Side-chain swaps in a nanobody against a response regulator

The target was a response regulator from the Terrabacteria group, consisting of a CheY-like receiver domain and a winged-helix DNA-binding domain; the sequence shown may be just one domain.

Target: MTKPMKYRDLVRLLKNAGFVFAREGKGDHEVWEHPELSRPVILTQTREISPAVTRIALKAIEQLSKNA

Starting nanobody, numbered sequentially along the chain: QVQLVESGGGSVQAGGSLRLSCAASGTISSIDIVGWFRQAPGKEREGVAALVIDNGRAYYADSVKGRFTVSLDNAKNTVYLQMNSLKPEDTALYYCAAVVPRGGGGDYPRYTSYWGQGTQVTVSA

Predicted complex (target, then binder):
Amino acid sequence: MTKPMKYRDLVRLLKNAGFVFAREGKGDHEVWEHPELSRPVILTQTREISPAVTRIALKAIEQLSKNA
Amino acid sequence: QVQLVESGGGSVQAGGSLRLSCAASGTISSIDIVGWFRQAPGKEREGVAALVIDNGRAYYADSVKGRFTVSLDNAKNTVYLQMNSLKPEDTALYYCAAVVPRGGGGDYPRYTSYWGQGTQVTVSA
């Protein structure tokens, strides 16, 4: 079961994995893209990231480890 | 504030090479990531490469792996994209972007990206 994660911690993982903040979306959304992935990770600008979004982001990072 | 200027674009025949430059100025010590993107007419912009400044790791789209290399010259505050074995499908406007935290600190600092104007790369068959 994925627990919520603080925004700053999740973003730190994304940045260290090579995600680029590509643009700000509507409604306080941030679009983070990675050249090895076709699907972006979309975050909301909140103190804590929901468990669902956290799981999606961590799985994207995990996929990069497999593609290495 | 960060300003980025791309250069090095041009026309080349298939199989040729070009080296793009992304020169950064301003408060460049805060840049976390530099990314390269490209957009061909009628297509969506796509990521090409990314360089994580803290650890020096580089990442590439599958379509350019083995042909493109990103590097950093700290002394010149410039990131390069070396493009070898160019193909007609590499034809696009190439942009660099710098990811920067914007003030605040604490639990959720805001981020922004600064973008250059782009440099055109045209590869003839």
């Amino acid at each position: 079961m994925t627990k919520p994660m603080k925004y700053r911690d999740l973003v730190r993982l994304l940045k260290n994995a090579g995600f680029v903040f590509a643009r700000e979306g509507k409604g306080d959304h941030e679009v983070w893209e990675h050249p090895e992935l076709s699907r972006p990770v979309i975050l909301t600008q909140t103190r804590e990231i929901s468990p669902a979004v956290t799981r999606i982001a961590l799985k994207a990072i995990e996929q990069l480890s497999k593609n290495a | 504030q960060v300003q980025l200027v791309e250069s090095g674009g041009g026309s080349v025949q298939a199989g040729g090479s070009l080296r793009l430059s992304c020169a950064a100025s301003g408060t460049i010590s805060s840049i976390d990531i530099v990314g390269w993107f490209r957009q061909a007419p009628g297509k969506e912009r796509e990521g090409v490469a990314a360089l994580v400044i803290d650890n020096g790791r580089a990442y590439y789209a599958d379509s350019v792996k083995g042909r493109f290399t990103v590097s950093l010259d700290n002394a010149k505050n410039t990131v390069y994209l070396q493009m070898n074995s160019l193909k007609p499908e590499d034809t696009a406007l190439y942009y660099c972007a710098a990811v920067v935290p914007r003030g605040g600190g604490g639990d959720y600092p805001r981020y922004t990206s600064y973008w250059g104007q782009g440099t055109q790369v045209t590869v003839s068959a």

Every structure and binding outcome described here was predicted by computation, not measured.

The first design made the swaps Pro109→Gly and Ser113→Thr in the binder's CDR3. Pro109 had grazed target Tyr7 and Arg8, while Ser113 lay against target Phe21 and hydrogen-bonded to its backbone. By the model, binding was about as likely as before, and neither swap was kept. Threonine preserved the hydroxyl and its bond, though several CDR3 contacts slipped.

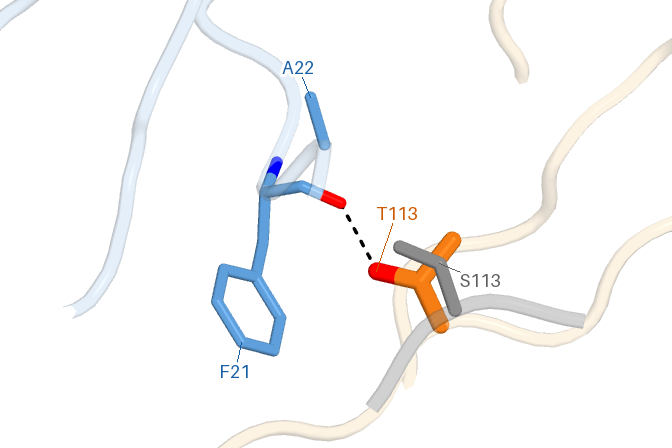
Ser113→Thr beside target Phe21 and Ala22, with the old side chain gray, the new one orange and target residues blue. Each close-up shows one of several predicted models, with close polar atoms joined by dashes; the discussion ignores those that don't recur across predictions.

Next came Ile33→Val in CDR1 and Asp54→Asn in CDR2. Ile33 had rested on target Lys15, and Asp54 had no steady partner. This design was far more likely to bind, by the model, and became the best so far. Val33 still rested on Lys15, and Asn54 just reached target Asn16. Such small contact changes did not explain the gain.

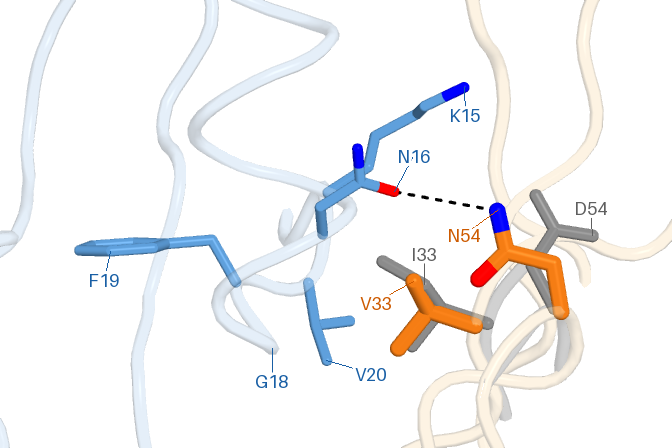
Ile33→Val and Asp54→Asn near target Lys15, Asn16 and Val20.

Gly35→Ser was then paired with Asp107→Tyr. Gly35 had skimmed target Val20, and Asp107 had formed a salt bridge with target Arg47. The model judged the result less likely to bind. Ser35 pressed against Val20, and Tyr107 lay against Arg47 but could not pair with its charge, a possible cause of the decline.

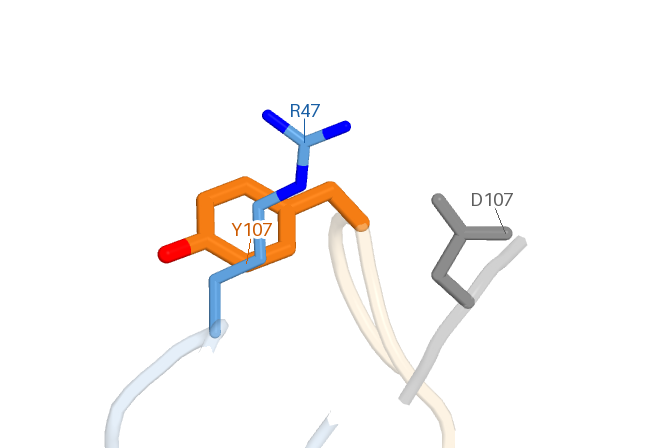
Asp107→Tyr beside target Arg47, with the old binder overlaid on the new pose.

Arg110→Tyr and Ser113→Ala replaced the residues that hydrogen-bonded to target Gln45 and to the backbone of target Phe21, respectively. Binding became far less likely in the model, which found no reliable placement for the nanobody. Alanine cannot make serine's bond and tyrosine lacks arginine's flexible reach, so either swap could have contributed.

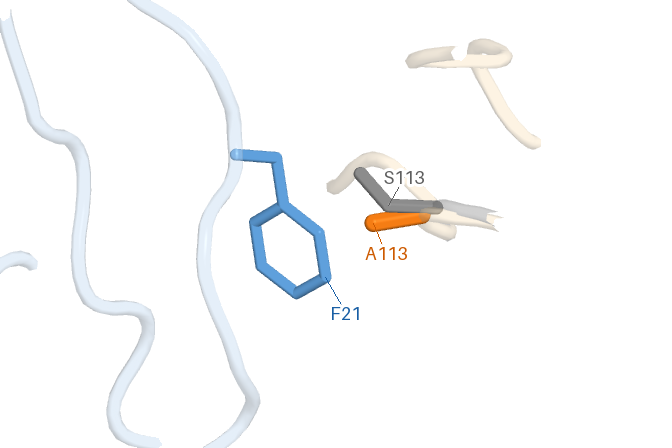
Ser113→Ala beside target Phe21, overlaid on the earlier pose.

Another design combined Asp32→Trp with Tyr108→Asn. Asp32 had made a salt bridge to target Lys15, and Tyr108 had nestled against target Tyr7, Thr46 and Arg47. By the model, it was far less likely to bind, and its position on the target was uncertain. Giving up a charge pair and a broad aromatic surface together was a plausible cause.

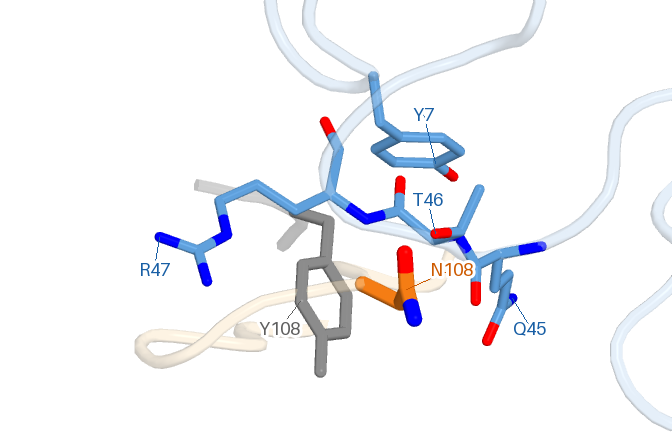
Tyr108→Asn near target Tyr7, Gln45, Thr46 and Arg47, overlaid on the earlier pose.

In CDR2, Asn54→Asp accompanied Tyr59→His. Asn54 had brushed target Asn16, while Tyr59 covered target Ala17, Gly18, His34 and Glu36. The predicted likelihood of binding hardly moved, and the best design so far stood. His59 hydrogen-bonded to Glu36 and the backbone of Ala17, suggesting that another polar ring could serve here. Asp54 grazed target Lys15. Either Val33 had supplied most of the earlier gain, or His59 offset the return to aspartate.

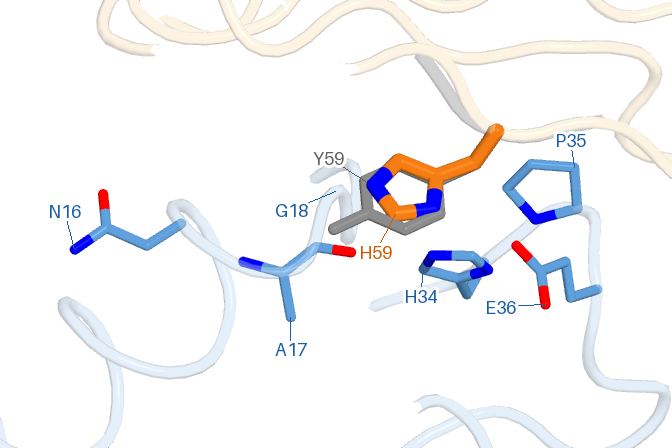
Tyr59→His among target Ala17, Gly18, His34 and Glu36.

Asp107→Leu and Ser113→Asp altered the partners of target Arg47 and the Phe21 backbone. The model rated this design far less likely to bind and could not settle on a complex. Leucine cannot form a salt bridge, and a charged aspartate cannot donate a hydrogen bond as serine can, which may both have mattered.

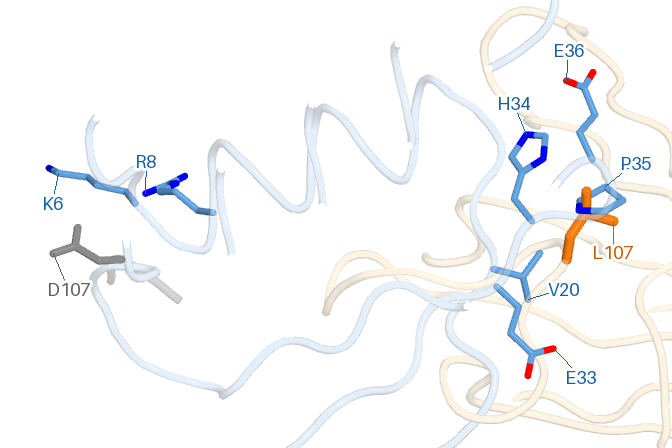
Asp107→Leu overlaid on the earlier pose, with target residues including Lys6, Arg8 and Glu33.

The following design carried Gly35→Asn, at the margin of target Val20, and Tyr59→Phe, on the patch around target Ala17 and His34. It proved far less likely to bind in the model, with no dependable pose. Asparagine may have crowded Val20, or the tyrosine hydroxyl may have been missed among polar neighbours.

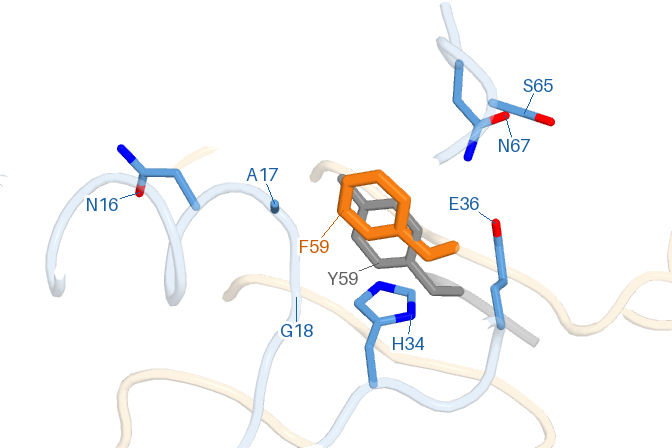
Tyr59→Phe near target Ala17, Gly18, His34 and Glu36.

Pro109→Gly and Ser113→Thr were then tried on the background containing Val33 and Asn54. Here Pro109 had leaned on target Arg8, and Ser113 still bonded to the backbone of target Phe21. The model found the design more likely to bind, and both swaps were carried forward. Thr113 kept the bond, Gly109 skimmed target Tyr7 and Val11, and binder Arg110 settled against Tyr7, although binder Asp107 lost hold of target Arg47. Glycine perhaps let the loop adjust. The same pair had earlier been neutral, so its value apparently depended on context.

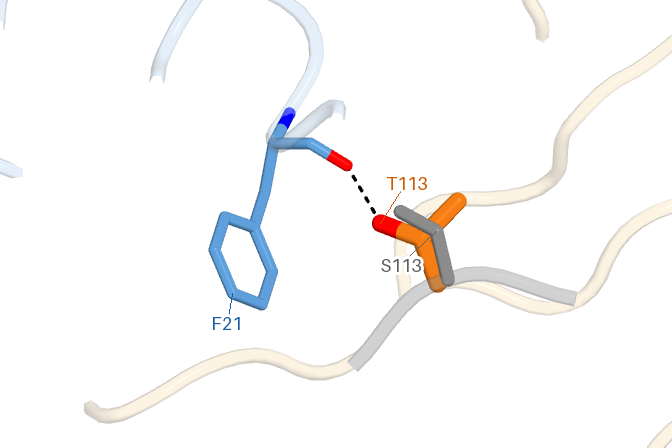
Ser113→Thr beside target Phe21.

Asn54→Gly and Gly109→Tyr changed residues that lightly touched the target, the former at Lys15 and Asn16, the latter at Tyr7 and Val11. Binding was less likely, by the model. Gly54 had no lasting contact. Tyr109 reached target Arg8, but binder Arg110 left Tyr7 and binder Arg102 lost its salt bridge to target Glu24, suggesting that the bulky ring disturbed CDR3.

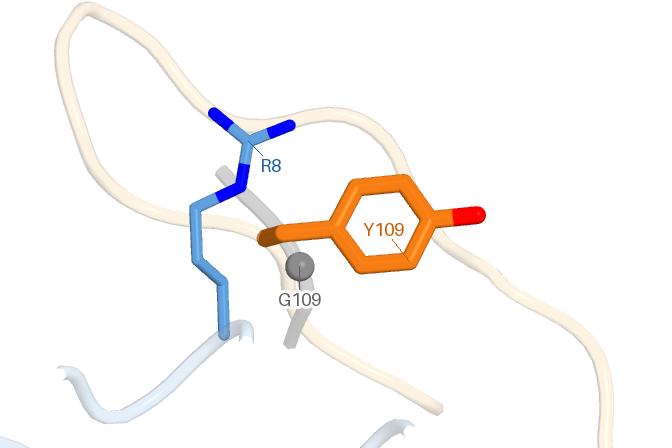
Gly109→Tyr beside target Arg8.

Tyr59→Leu was tested with Thr112→Gly. Tyr59 had lain over target Ala17, Gly18 and His34, while Thr112 only brushed target Phe21. The modelled chance of binding fell sharply, and no clear pose emerged. Leucine offers neither a ring nor a polar group, and glycine may have loosened CDR3.

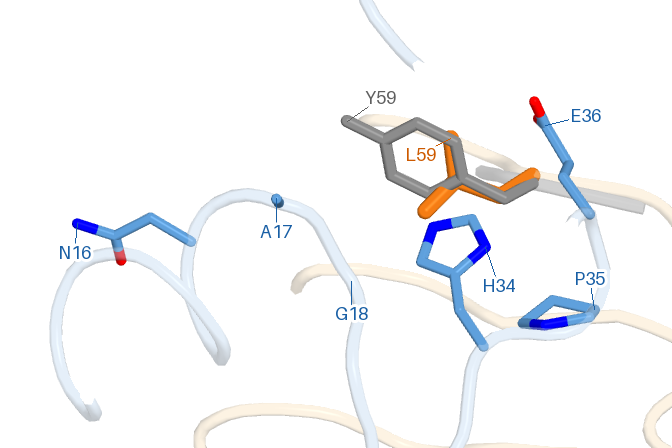
Tyr59→Leu near target Ala17, Gly18 and His34.

Ala50→Thr in CDR2 came with Gly106→Asp in CDR3. Ala50 had sat against target Pro35, and Gly106 had no regular contact. By the model, this design was more likely to bind, and it became the best so far. Thr50 stayed against Pro35 and added a hydrogen bond to the backbone of target Gly18. That bond was the most visible explanation, although Asp106, still without a partner, may have acted indirectly.

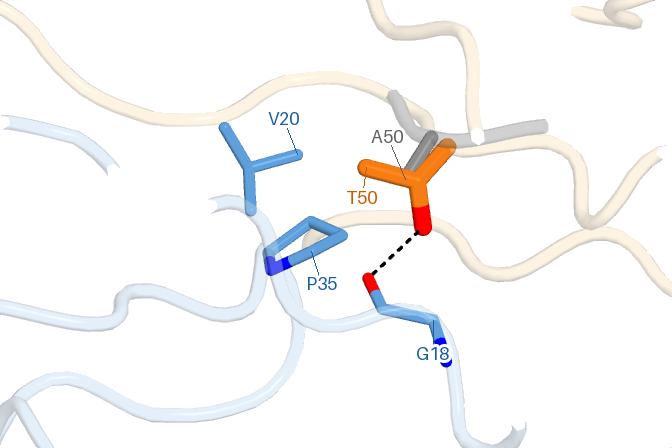
Ala50→Thr near target Gly18, Val20 and Pro35.

Asp106→Tyr and Thr113→Ala replaced, respectively, a residue with no steady contact and the one bonded to the backbone of target Phe21. The model considered the result less likely to bind. Tyr106 found no partner either, and Ala113 touched Phe21 without the hydrogen bond. The hydroxyl thus seemed helpful, though a pose could form without it.

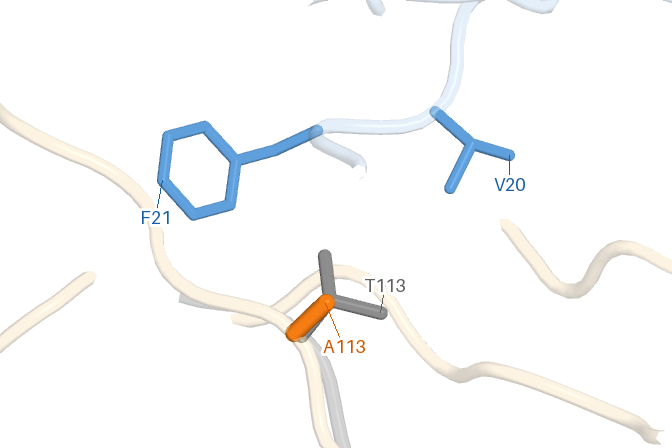
Thr113→Ala beside target Val20 and Phe21.

Thr50→Tyr was joined by Arg57→Gln. Thr50 had engaged target Gly18 and Pro35, whereas Arg57 merely grazed target Leu64. This design was far less likely to bind, by the model, and had no convincing placement. Tyrosine was probably too large for a site that accommodated alanine and threonine, though the loss of Arg57 may also have counted.

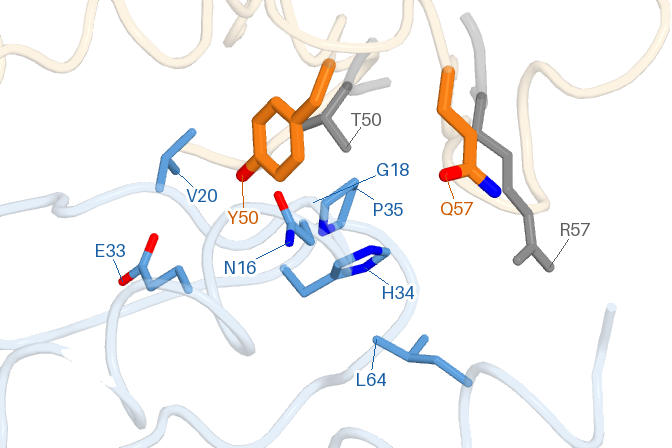
Thr50→Tyr and Arg57→Gln with target Gly18, Pro35 and Leu64.

Thr50→Ala, at the same Gly18 and Pro35 site, was combined with Pro101→Asp, at a CDR3 residue with no stable target contact. The model made binding far less likely. Ala50 kept Pro35 but lost the bond to Gly18, while binder Arg102 parted from target Glu24, and binder Arg110 from target Tyr7 and its bond with Gln45. Since alanine had been tolerated earlier, these wider losses suggested that Pro101 helped shape the loop.

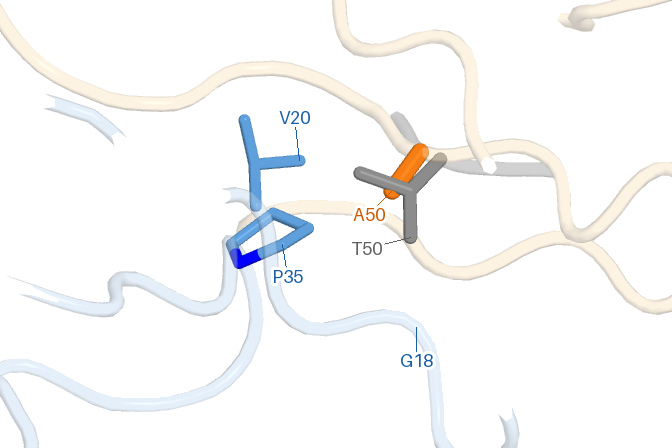
Thr50→Ala near target Gly18, Val20 and Pro35.

Asp32→Ala and Asn54→Leu changed the salt-bridge partner of target Lys15 and a light contact with target Lys15 and Asn16. The predicted likelihood of binding dropped steeply, leaving no trustworthy pose. Both swaps put nonpolar groups beside polar target side chains, a likely mismatch.

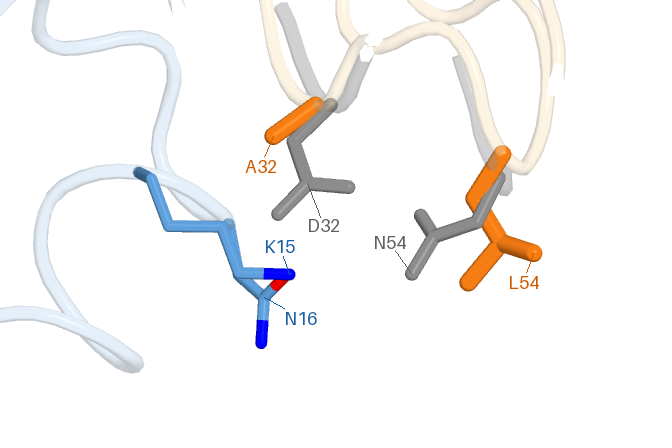
Asp32→Ala and Asn54→Leu beside target Lys15 and Asn16, overlaid on the earlier pose.

Asp32→Tyr was paired with Gly109→Ala. Asp32 had held target Lys15, and Gly109 had skimmed target Tyr7, Arg8 and Val11. Again the design was far less likely to bind, by the model, and its placement was unresolved. Small and large replacements for Asp32 had all fared badly, pointing to its charge, although each came with a second swap.

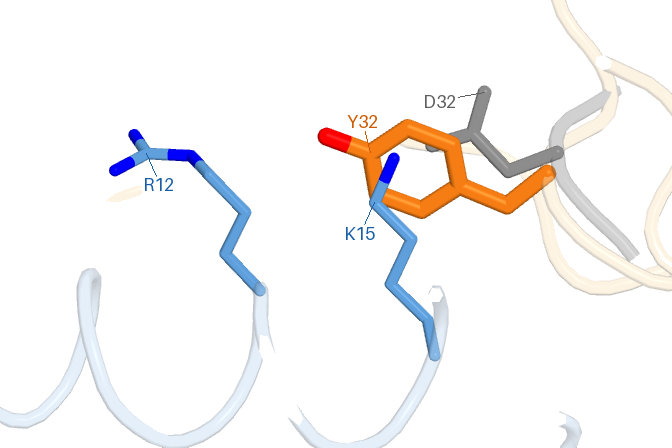
Asp32→Tyr near target Arg12 and Lys15, overlaid on the earlier pose.

The best design overall carried Ile33→Val, Ala50→Thr, Asp54→Asn, Gly106→Asp, Pro109→Gly and Ser113→Thr. By the model, it was far more likely to bind than the starting nanobody, and its interface was predicted with confidence.

Final design: QVQLVESGGGSVQAGGSLRLSCAASGTISSIDVVGWFRQAPGKEREGVATLVINNGRAYYADSVKGRFTVSLDNAKNTVYLQMNSLKPEDTALYYCAAVVPRGGGDDYGRYTTYWGQGTQVTVSA

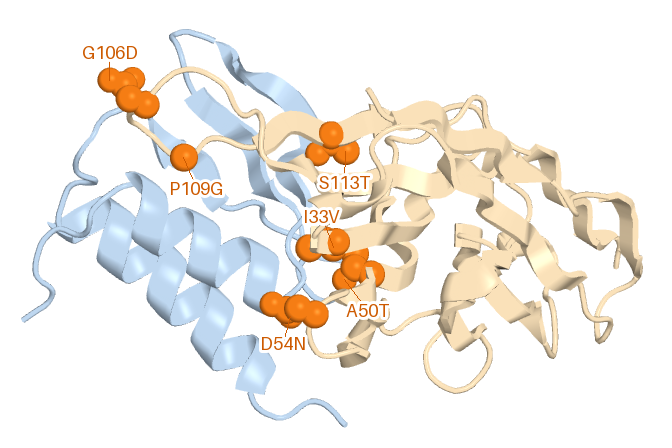
The final complex, with the target pale blue, the binder pale orange and side chains that differ from the start as orange spheres.

The predictions favored a binder that complemented the target's charges, with Asp32 facing target Lys15, Arg102 facing Glu24 and, less consistently, Asp107 facing Arg47. They favored small hydroxyl-bearing residues at binder positions 50 and 113, bonding to the target backbone at Gly18 and Phe21, and a polar ring, tyrosine or histidine, at position 59 over target Ala17 and His34. Binder Tyr108 and Arg110 covered the target's Tyr7 and Gln45–Arg47 region, and binder Tyr111 lay on target Val11, Lys15 and Trp32. Binder Val33 against target Lys15, and binder Phe37 and Val99 against target Val20, supplied nonpolar contact.

The predictions disfavored removing the charge at binder position 32, the hydroxyl at 113 or the proline at 101, as well as enlarging Gly35 or placing bulky rings at 50 or 109. Because every design changed two residues, these preferences remained inferences, best supported where several swaps at one position agreed.